The site on the HutD protein from Alphaproteobacteria posed a problem of mixed chemistry. Built largely from loops and a few strand positions, it set aromatic and aliphatic side chains among arginines, a lysine and an aspartate, so a binder had to cover nonpolar surface while accommodating the charges beside it.

The target sequence was: MTSALYLPAAERVSRPWKNGGGLTADLAIEPAGAGLDDFDWRISIARVEAAGPFSAFPGVERVMAILSGEGLSLTVGAAPPVALTPASEPHRFPADRPTDCALLGGPVTDLNVMVRRGRAEAALTRIALEPGVAETFESGPAVLLWVEGEGALEVADLSLRPAPLDAVRCDGPARWRLRADGPVLAWLAAVS

The starting binder was a nanobody (VHH): QWQLVESGGGLVQAGGSLRLSCTASGFTVSTYDMGWYRQTAGNEREWVAAIFSSGKTIYADSVKGRFTISRDNAKNTVYLQMNSLKPEDTAVYYCAAWIHDPNEGVGGFDYWGQGTPVTVSS

Computed backbone of the complex, before any changes:
């Protein structure tokens, strides 16, 4: 029987970047207490407040989705810049190459899933529900981020009316039920 | 055992000043990145200011120009000088220490103090 862990946004603590260009808060890290060199996977929310470089993570693939703001332009290594907005599909890139960011407007909030190559795999799926819609689906190990909207979330023995940016983690197979009272946006971060 | 103990909170009139202190035991404050947070009832803790092991300081926009973070290595203490206080600055103030690098680094807070309440009356 898979248990679910409620990760309330209200208990989350953002940490400023040393360069002053943003803040990051972790949703989950595996193994618990892991550092930069030994996490298998990591899920975080960042607020990017200024243009500048992203940290490099040796051996890591990063999948990014934009949660809010007008977007950012991401330059990874020698590749051409890629514009990412809330409407964009998740963007996967090697996090161990030089990565530079420009804002397309004001500050941007993004969702990041990082996996160390050979230790984990990640996928990021948008869930957008119109008012009155209910959706049920199954997953393996995953974290669901409830970005916004009035509604309900049921998984395992949890039954919630999530606040914005609340999350739930399951470390095994899970069946999710979402109900939208108004428009709902969520993201599912599957890790394996 | 690592401990952080805040002091210096209290009641102050708007426009006034307070200096908060955070004294560490069990570790040296200059070795780690240190910060101040504040919290009002029913809300998440809000980052206010940080001083990194390098000595670099950064501030939340809501306090820039009014608050100054500093440290005294001989006393193993981090300070928050709060000037031009507003009723909106009313909160419980917490000192924190981080042991992981924070430029999109891993991990959250490792150690917190108990908090010191600040009330700014109009």

Numbering runs sequentially along each chain and follows no antibody scheme. All structures and outcomes here were computed, and none was checked by experiment.

In the starting model, the binder's framework and CDR2 lay along the target's Val13–Gly20 loop. From CDR3, Trp98 rested on target Arg15 and Pro16, Glu104 formed a salt bridge with target Arg62, and Val106 lay against target Ile29, Leu36 and Arg42. Each trial was made from the best design so far, the parent, and compared with it.

Trial 1 combined H100S, N103D and V106L in CDR3, and the modelled interface improved greatly. Leu106 kept the valine's contact with target Arg42 but exchanged Ile29 and Leu36 for Thr24, Phe57 and Met114, suggesting that the longer side chain reached further into a nonpolar patch. Asp103 settled against target Ser55, which the asparagine had only grazed. Ser100 brushed target Arg15 and Lys18, where histidine had made no lasting contact, and the binder's Glu104 backbone gained a hydrogen bond to target Trp17. All three substitutions were carried forward, their separate contributions unknown.

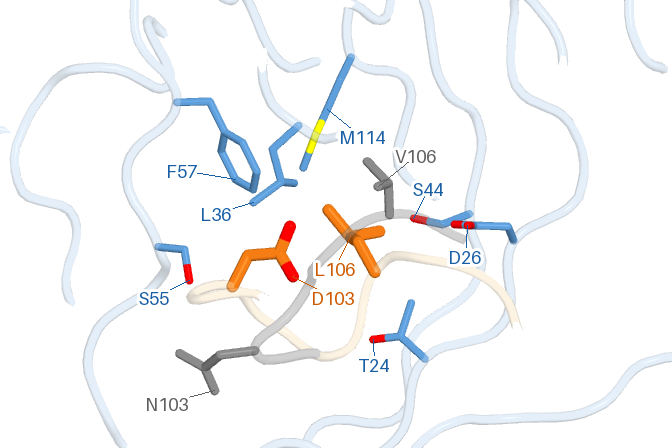
V106L and N103D near target Thr24, Ser55, Phe57 and Met114, with old side chains in gray, new ones in orange and target residues in blue. In every panel, a dashed line is a polar contact in that particular model; only those that persist from model to model count as bonds in the text.

Trial 2, with F52E, I58Q and D101M, was strongly disfavored by the calculation. In the parent, CDR2 had placed Phe52 against target Trp17 and Lys18, and Ile58 against Pro16, while Asp101 of CDR3 met target Leu36. The variant could not be placed reliably, so its contacts were unknown. Making two nonpolar CDR2 residues polar was a plausible cost, although the methionine could also have contributed.

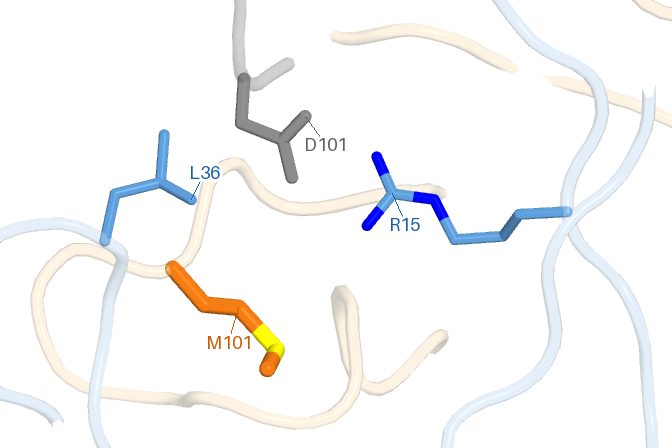
D101M beside target Arg15 and Leu36, with the variant laid onto the parent's pose.

In trial 3, I99W, E104D and G107A were predicted to impair binding severely, and no dependable pose emerged. The parent's Glu104 had hydrogen-bonded through its backbone to target Trp17, Thr24 and Ser55, lain against Trp17 and Phe54, and paired with Arg62. Aspartate keeps the charge but is one methylene shorter, and may not have spanned that arrangement. Binder Ile99 and Gly107 had touched the target only lightly, but added bulk at either could also have disturbed the loop.

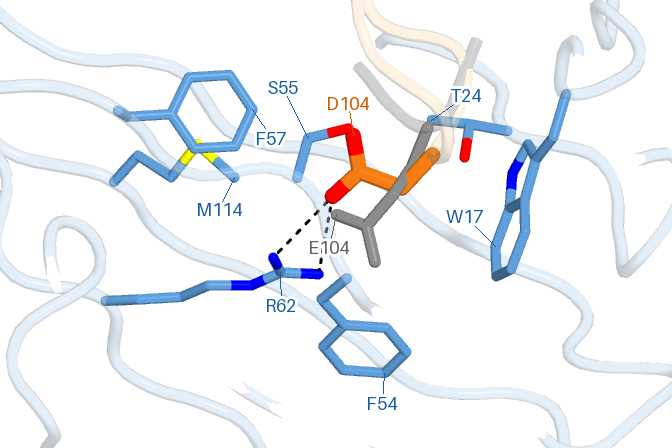
E104D among target Trp17, Thr24, Phe54, Ser55 and Arg62.

Trial 4 introduced D103K and F109I, which the calculation favored. Where Asp103 had met only target Ser55, the longer lysine also lay along Leu36 and Phe57 and hydrogen-bonded to the backbone of Ala56. Ile109 covered target Val13 and Arg15, as phenylalanine had, and binder Ser100 gained a hydrogen bond to target Lys18. This variant became the parent.

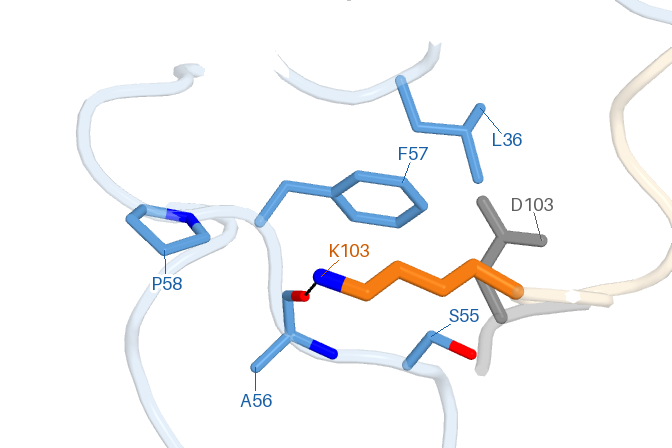
D103K alongside target Leu36, Ser55, Ala56 and Phe57.

W98M and L106D, in trial 5, were predicted to destabilize the complex greatly. Binder Trp98 had covered target Arg15 and Pro16, while Leu106 had nestled among target Thr24, Leu36, Arg42, Phe57 and Met114. There was no trustworthy model of the variant, but losing a broad ring and bringing a carboxylate to a largely nonpolar patch were both likely penalties.

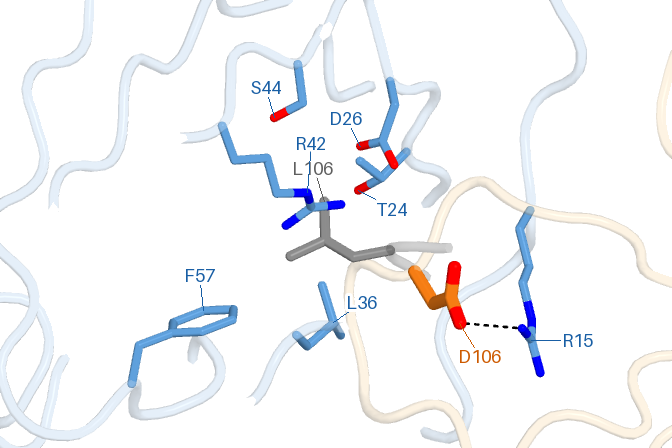
L106D with target Arg15, Thr24, Leu36, Arg42 and Phe57.

With K103Y and G107E in trial 6, the modelled interface deteriorated sharply. Tyr103 kept the lysine's packing against target Leu36, Ser55 and Phe57 but lost the hydrogen bond to Ala56. Glu107 gave up the glycine's backbone hydrogen bond to target Asp26 and only skimmed Arg15, Gly35 and Leu36. Next door, binder Leu106 lost its hydrogen bond to target Arg15 and its contact with Met114. An acidic side chain near Asp26 may have pushed this stretch out of place, though it was not tested alone.

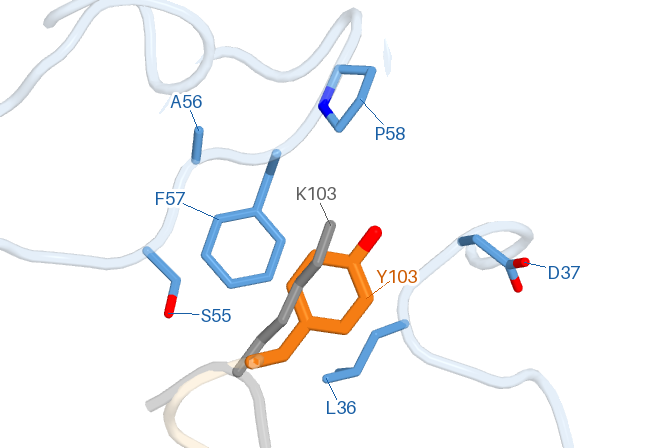
K103Y near target Leu36, Ser55, Ala56 and Phe57.

Trial 7 made the single reversion I109F, which was expected to hurt binding. Isoleucine had rested on target Val13 and Arg15, whereas the ring now barely reached Arg15. Binder Asp33 gained a salt bridge to target Lys18, but hydrogen bonds from binder Ser100, Glu104 and Leu106 to target Lys18, Ser55 and Arg15, respectively, disappeared. This isolated a predicted advantage for Ile109, perhaps because the smaller, branched side chain let CDR3 seat better.

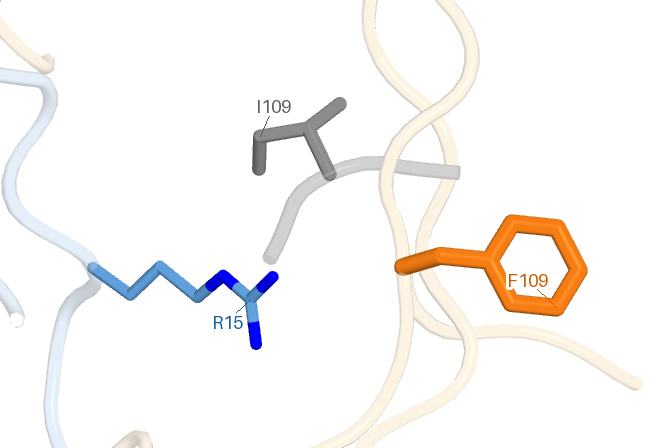
I109F beside target Arg15, with the parent laid onto the variant's pose.

K103N, in trial 8, left predicted binding essentially unchanged. Asparagine kept the contact with target Leu36 but lost those with Ser55, Ala56 and Phe57. Meanwhile the binder's Asp101 backbone gained a hydrogen bond to target Lys18, and Glu104 came to rest on target Trp17. Either these gains compensated or the lysine's extra contacts were worth little. The parent kept Lys103.

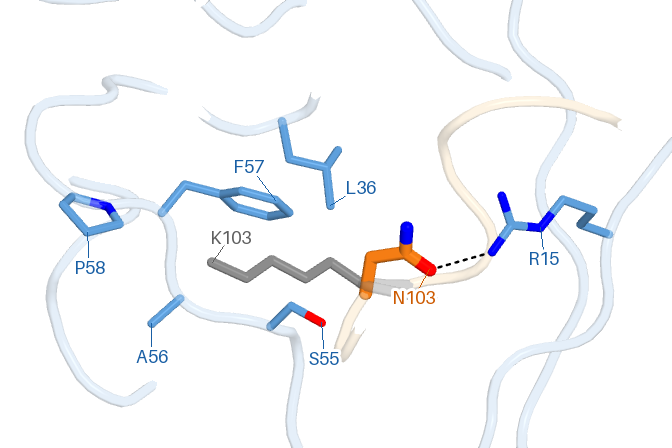
K103N with target Leu36, Ser55, Ala56 and Phe57.

Trial 9 paired I99P with E104W and was disfavored by the calculation. Pro99, like the isoleucine, only grazed target Arg15. Trp104 lacked the glutamate's hydrogen bonds and its salt bridge to target Arg62, and lay instead on Leu36, Ser55, Ala56 and Phe57. Binder Lys103 lost most of its hold on that same surface. The indole thus seemed to displace a neighbor while leaving the polar site unserved, although an effect of proline on the loop could not be excluded.

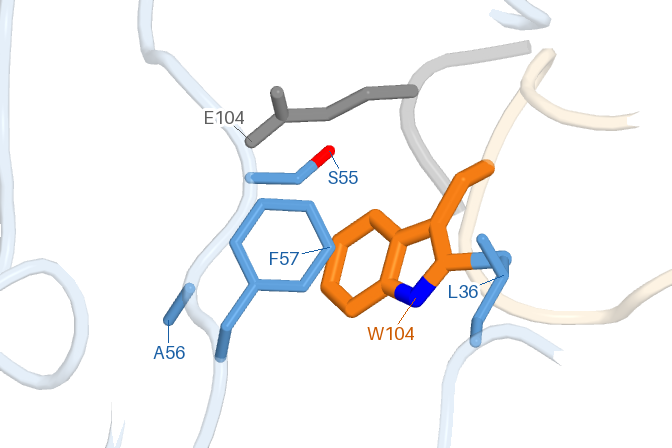
E104W near target Leu36, Ser55, Ala56 and Phe57, with the parent laid onto the variant's pose.

In trial 10, F52S and K103Q were expected to hurt binding badly, and the variant found no convincing position on the target. Binder Phe52 had lain against target Lys18, and Lys103 along target Leu36, Ser55 and Phe57. Since position 103 had tolerated asparagine, suspicion fell more on removing the ring, which can shield a lysine's aliphatic stem as serine cannot.

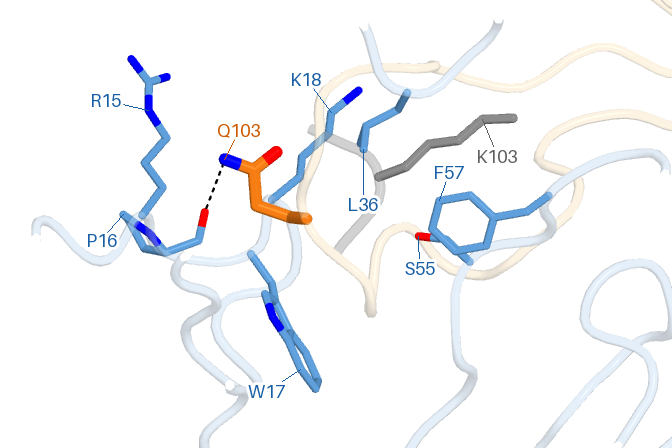
K103Q with target Lys18, Leu36, Ser55 and Phe57.

Trial 11 tested E104Y alone, and the modelled interface deteriorated greatly. Tyrosine contacted target Leu36, Asp37 and Phe57, hydrogen-bonded to Asp37 and kept a backbone hydrogen bond to Ser55. However, the glutamate's links to target Trp17, Thr24, Phe54 and Arg62 were gone, and binder Lys103 again lost most of its contacts. New aromatic packing apparently could not replace a well-placed carboxylate and the hydrogen bonds around it.

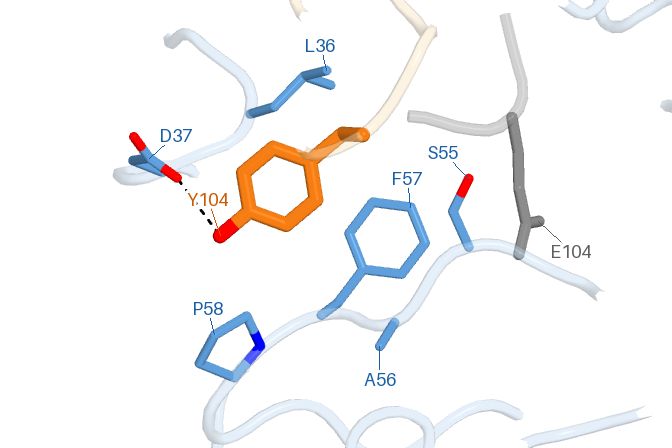
E104Y near target Leu36, Asp37, Ser55 and Phe57, with the parent laid onto the variant's pose.

G105D, L106K and G108Y together, in trial 12, were predicted to destabilize the complex markedly. Where Gly105 had made only glancing contacts, aspartate met target Thr24 and Phe57 and formed a salt bridge with Arg42. Binder Lys103 also paired with target Asp37, and Tyr108 preserved the backbone hydrogen bond to target Arg15. But Lys106 lost the leucine's contacts with target Phe57 and Met114 and brought positive charge close to Arg15, while binder Glu104 let go of target Trp17, Thr24 and Phe54. The repulsion and lost contacts probably outweighed the new ion pairs.

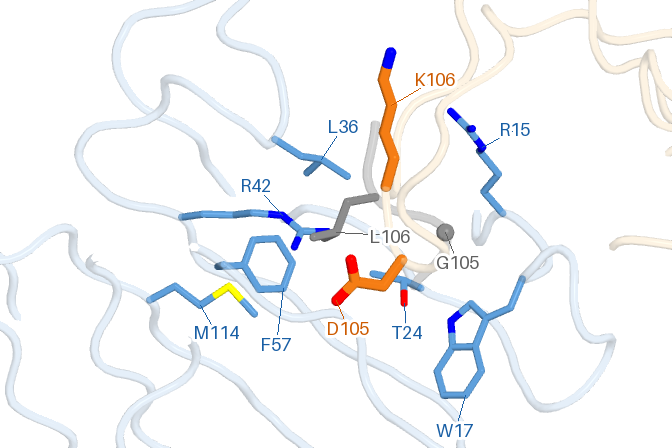
L106K and G105D among target Arg15, Thr24, Arg42, Phe57 and Met114.

Trial 13 brought in W98Y and G107Q, which the calculation strongly disfavored. With no reliable pose, only the parent's contacts offered clues. Tyrosine had less surface than Trp98 to lay over target Arg15 and Pro16, and glutamine may have crowded the spot where the Gly107 backbone had bonded to target Asp26.

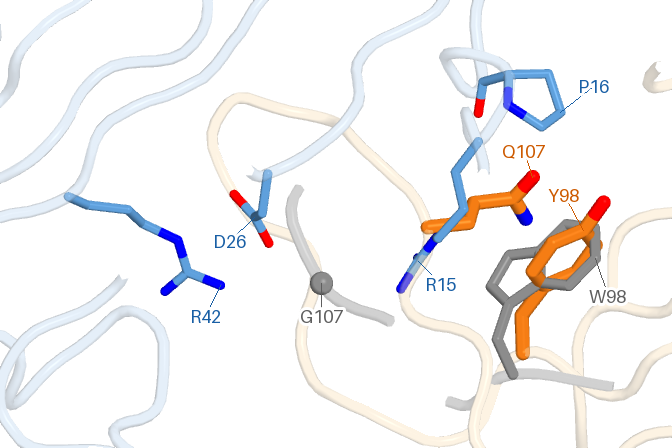
G107Q and W98Y near target Arg15, Pro16, Asp26 and Arg42, with the variant laid onto the parent's pose.

The lone substitution of trial 14, P102D, was predicted to improve binding. Pro102 had no persistent target contact in the parent, and aspartate only brushed target Lys18, while binder Lys103 lost its packing against target Ser55. These contacts did not explain the gain; attraction to Lys18 or a less constrained backbone might have. Asp102 was carried forward.

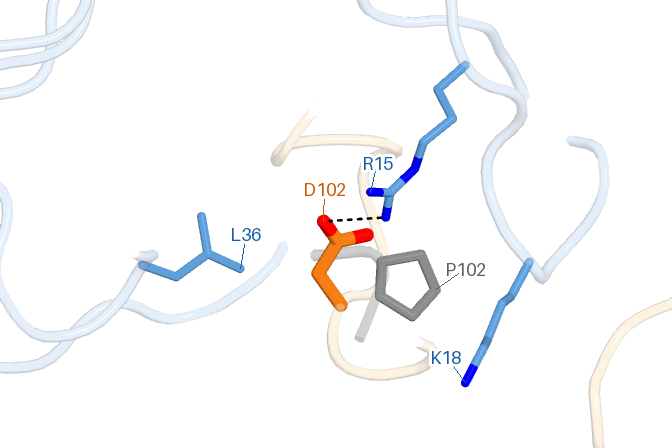
P102D with target Arg15, Lys18 and Leu36.

Trial 15 combined D102Y, G105E and L106D, and was expected to hurt binding greatly. Tyr102 remained at the edge of target Lys18. Glu105, unlike the lightly touching glycine, engaged target Trp17, Phe54, Ser55 and Arg62, while binder Glu104 lost Thr24, Phe54 and its bond to the Ser55 backbone. Asp106 paired with target Arg15 but abandoned Thr24, Phe57 and Met114. The new glutamate seemed to compete for its neighbor's site, and again the added salt bridges did not appear to repay the lost packing.

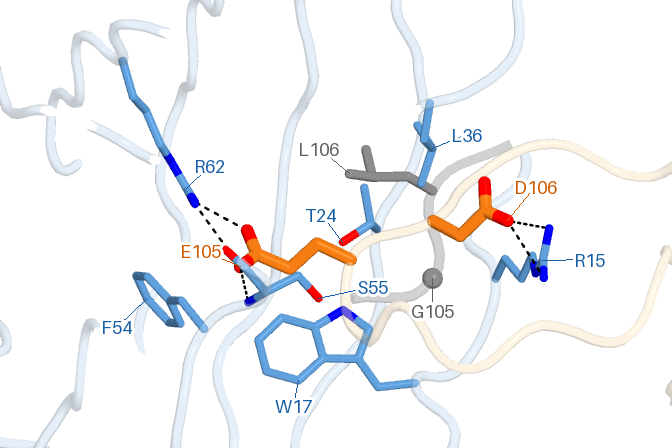
L106D and G105E among target Arg15, Trp17, Phe54, Ser55 and Arg62.

In trial 16, L106V, G108N and I109V were predicted to impair binding severely. Val106 touched target Arg15 and hydrogen-bonded through its backbone to Arg42, but kept none of the leucine's packing partners. Asn108 lost the glycine's backbone hydrogen bond to target Arg15, while Val109 stayed against that arginine. Binder Glu104 also lost links to target Trp17, Thr24 and Phe54, suggesting that even modest substitutions could together unseat the loop.

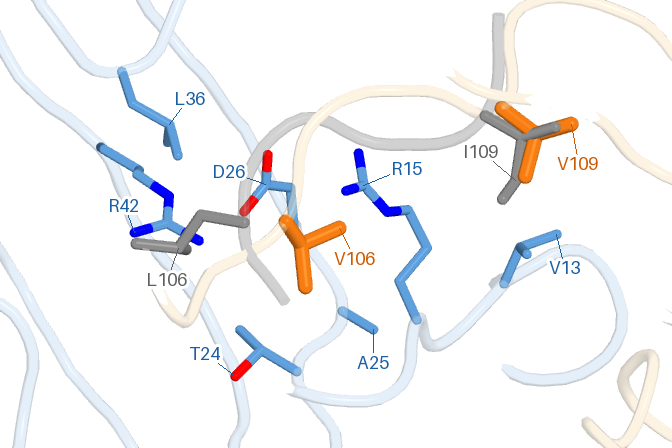
L106V and I109V near target Val13, Arg15, Thr24, Leu36 and Arg42.

The best design overall came from trial 14 and differed from the start by H100S, P102D, N103K, V106L and F109I. The calculation favored it strongly over the starting nanobody, and its interface was modelled with confidence.

Its sequence was: QWQLVESGGGLVQAGGSLRLSCTASGFTVSTYDMGWYRQTAGNEREWVAAIFSSGKTIYADSVKGRFTISRDNAKNTVYLQMNSLKPEDTAVYYCAAWISDDKEGLGGIDYWGQGTPVTVSS

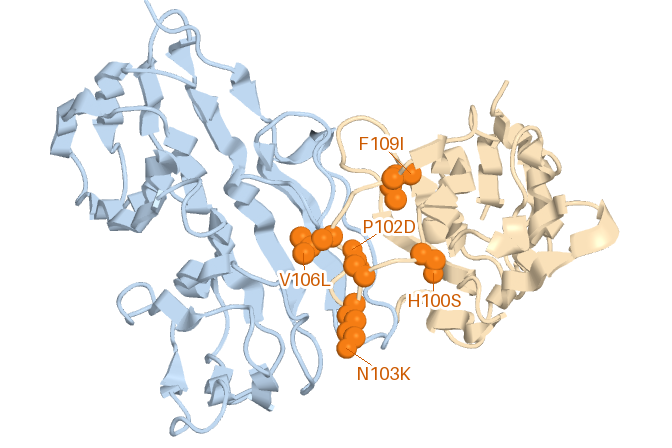
The whole final complex, with the target in pale blue, the binder in pale orange and side chains that differ from the start as orange spheres.

Against this target, the predictions favored a CDR3 with a polar anchor and a nonpolar one close together. Glutamate at binder position 104 paired with target Arg62 while its backbone bonded to Trp17, Thr24 and Ser55, and leucine at 106 covered target Thr24, Leu36, Phe57 and Met114. Glycines at 105, 107 and 108 probably let the backbone approach closely, and every variant replacing one was disfavored, though none was changed alone. Isoleucine was preferred to phenylalanine at 109 and aspartate to proline at 102, while 103 accepted lysine or asparagine.

The favored models also kept binder Tyr37, Trp47, Phe52, Ile58, Trp98 and Trp112 as an aromatic and aliphatic cover over the target's Val13–Gly20 loop, with Ser100 bonding to target Lys18. The predictions argued against an aromatic residue at 104 and, from combined substitutions only, against a charged or shorter side chain at 106 and smaller ones at 52 or 98. They did not favor new salt bridges that came at the expense of the contacts of Glu104 and Leu106.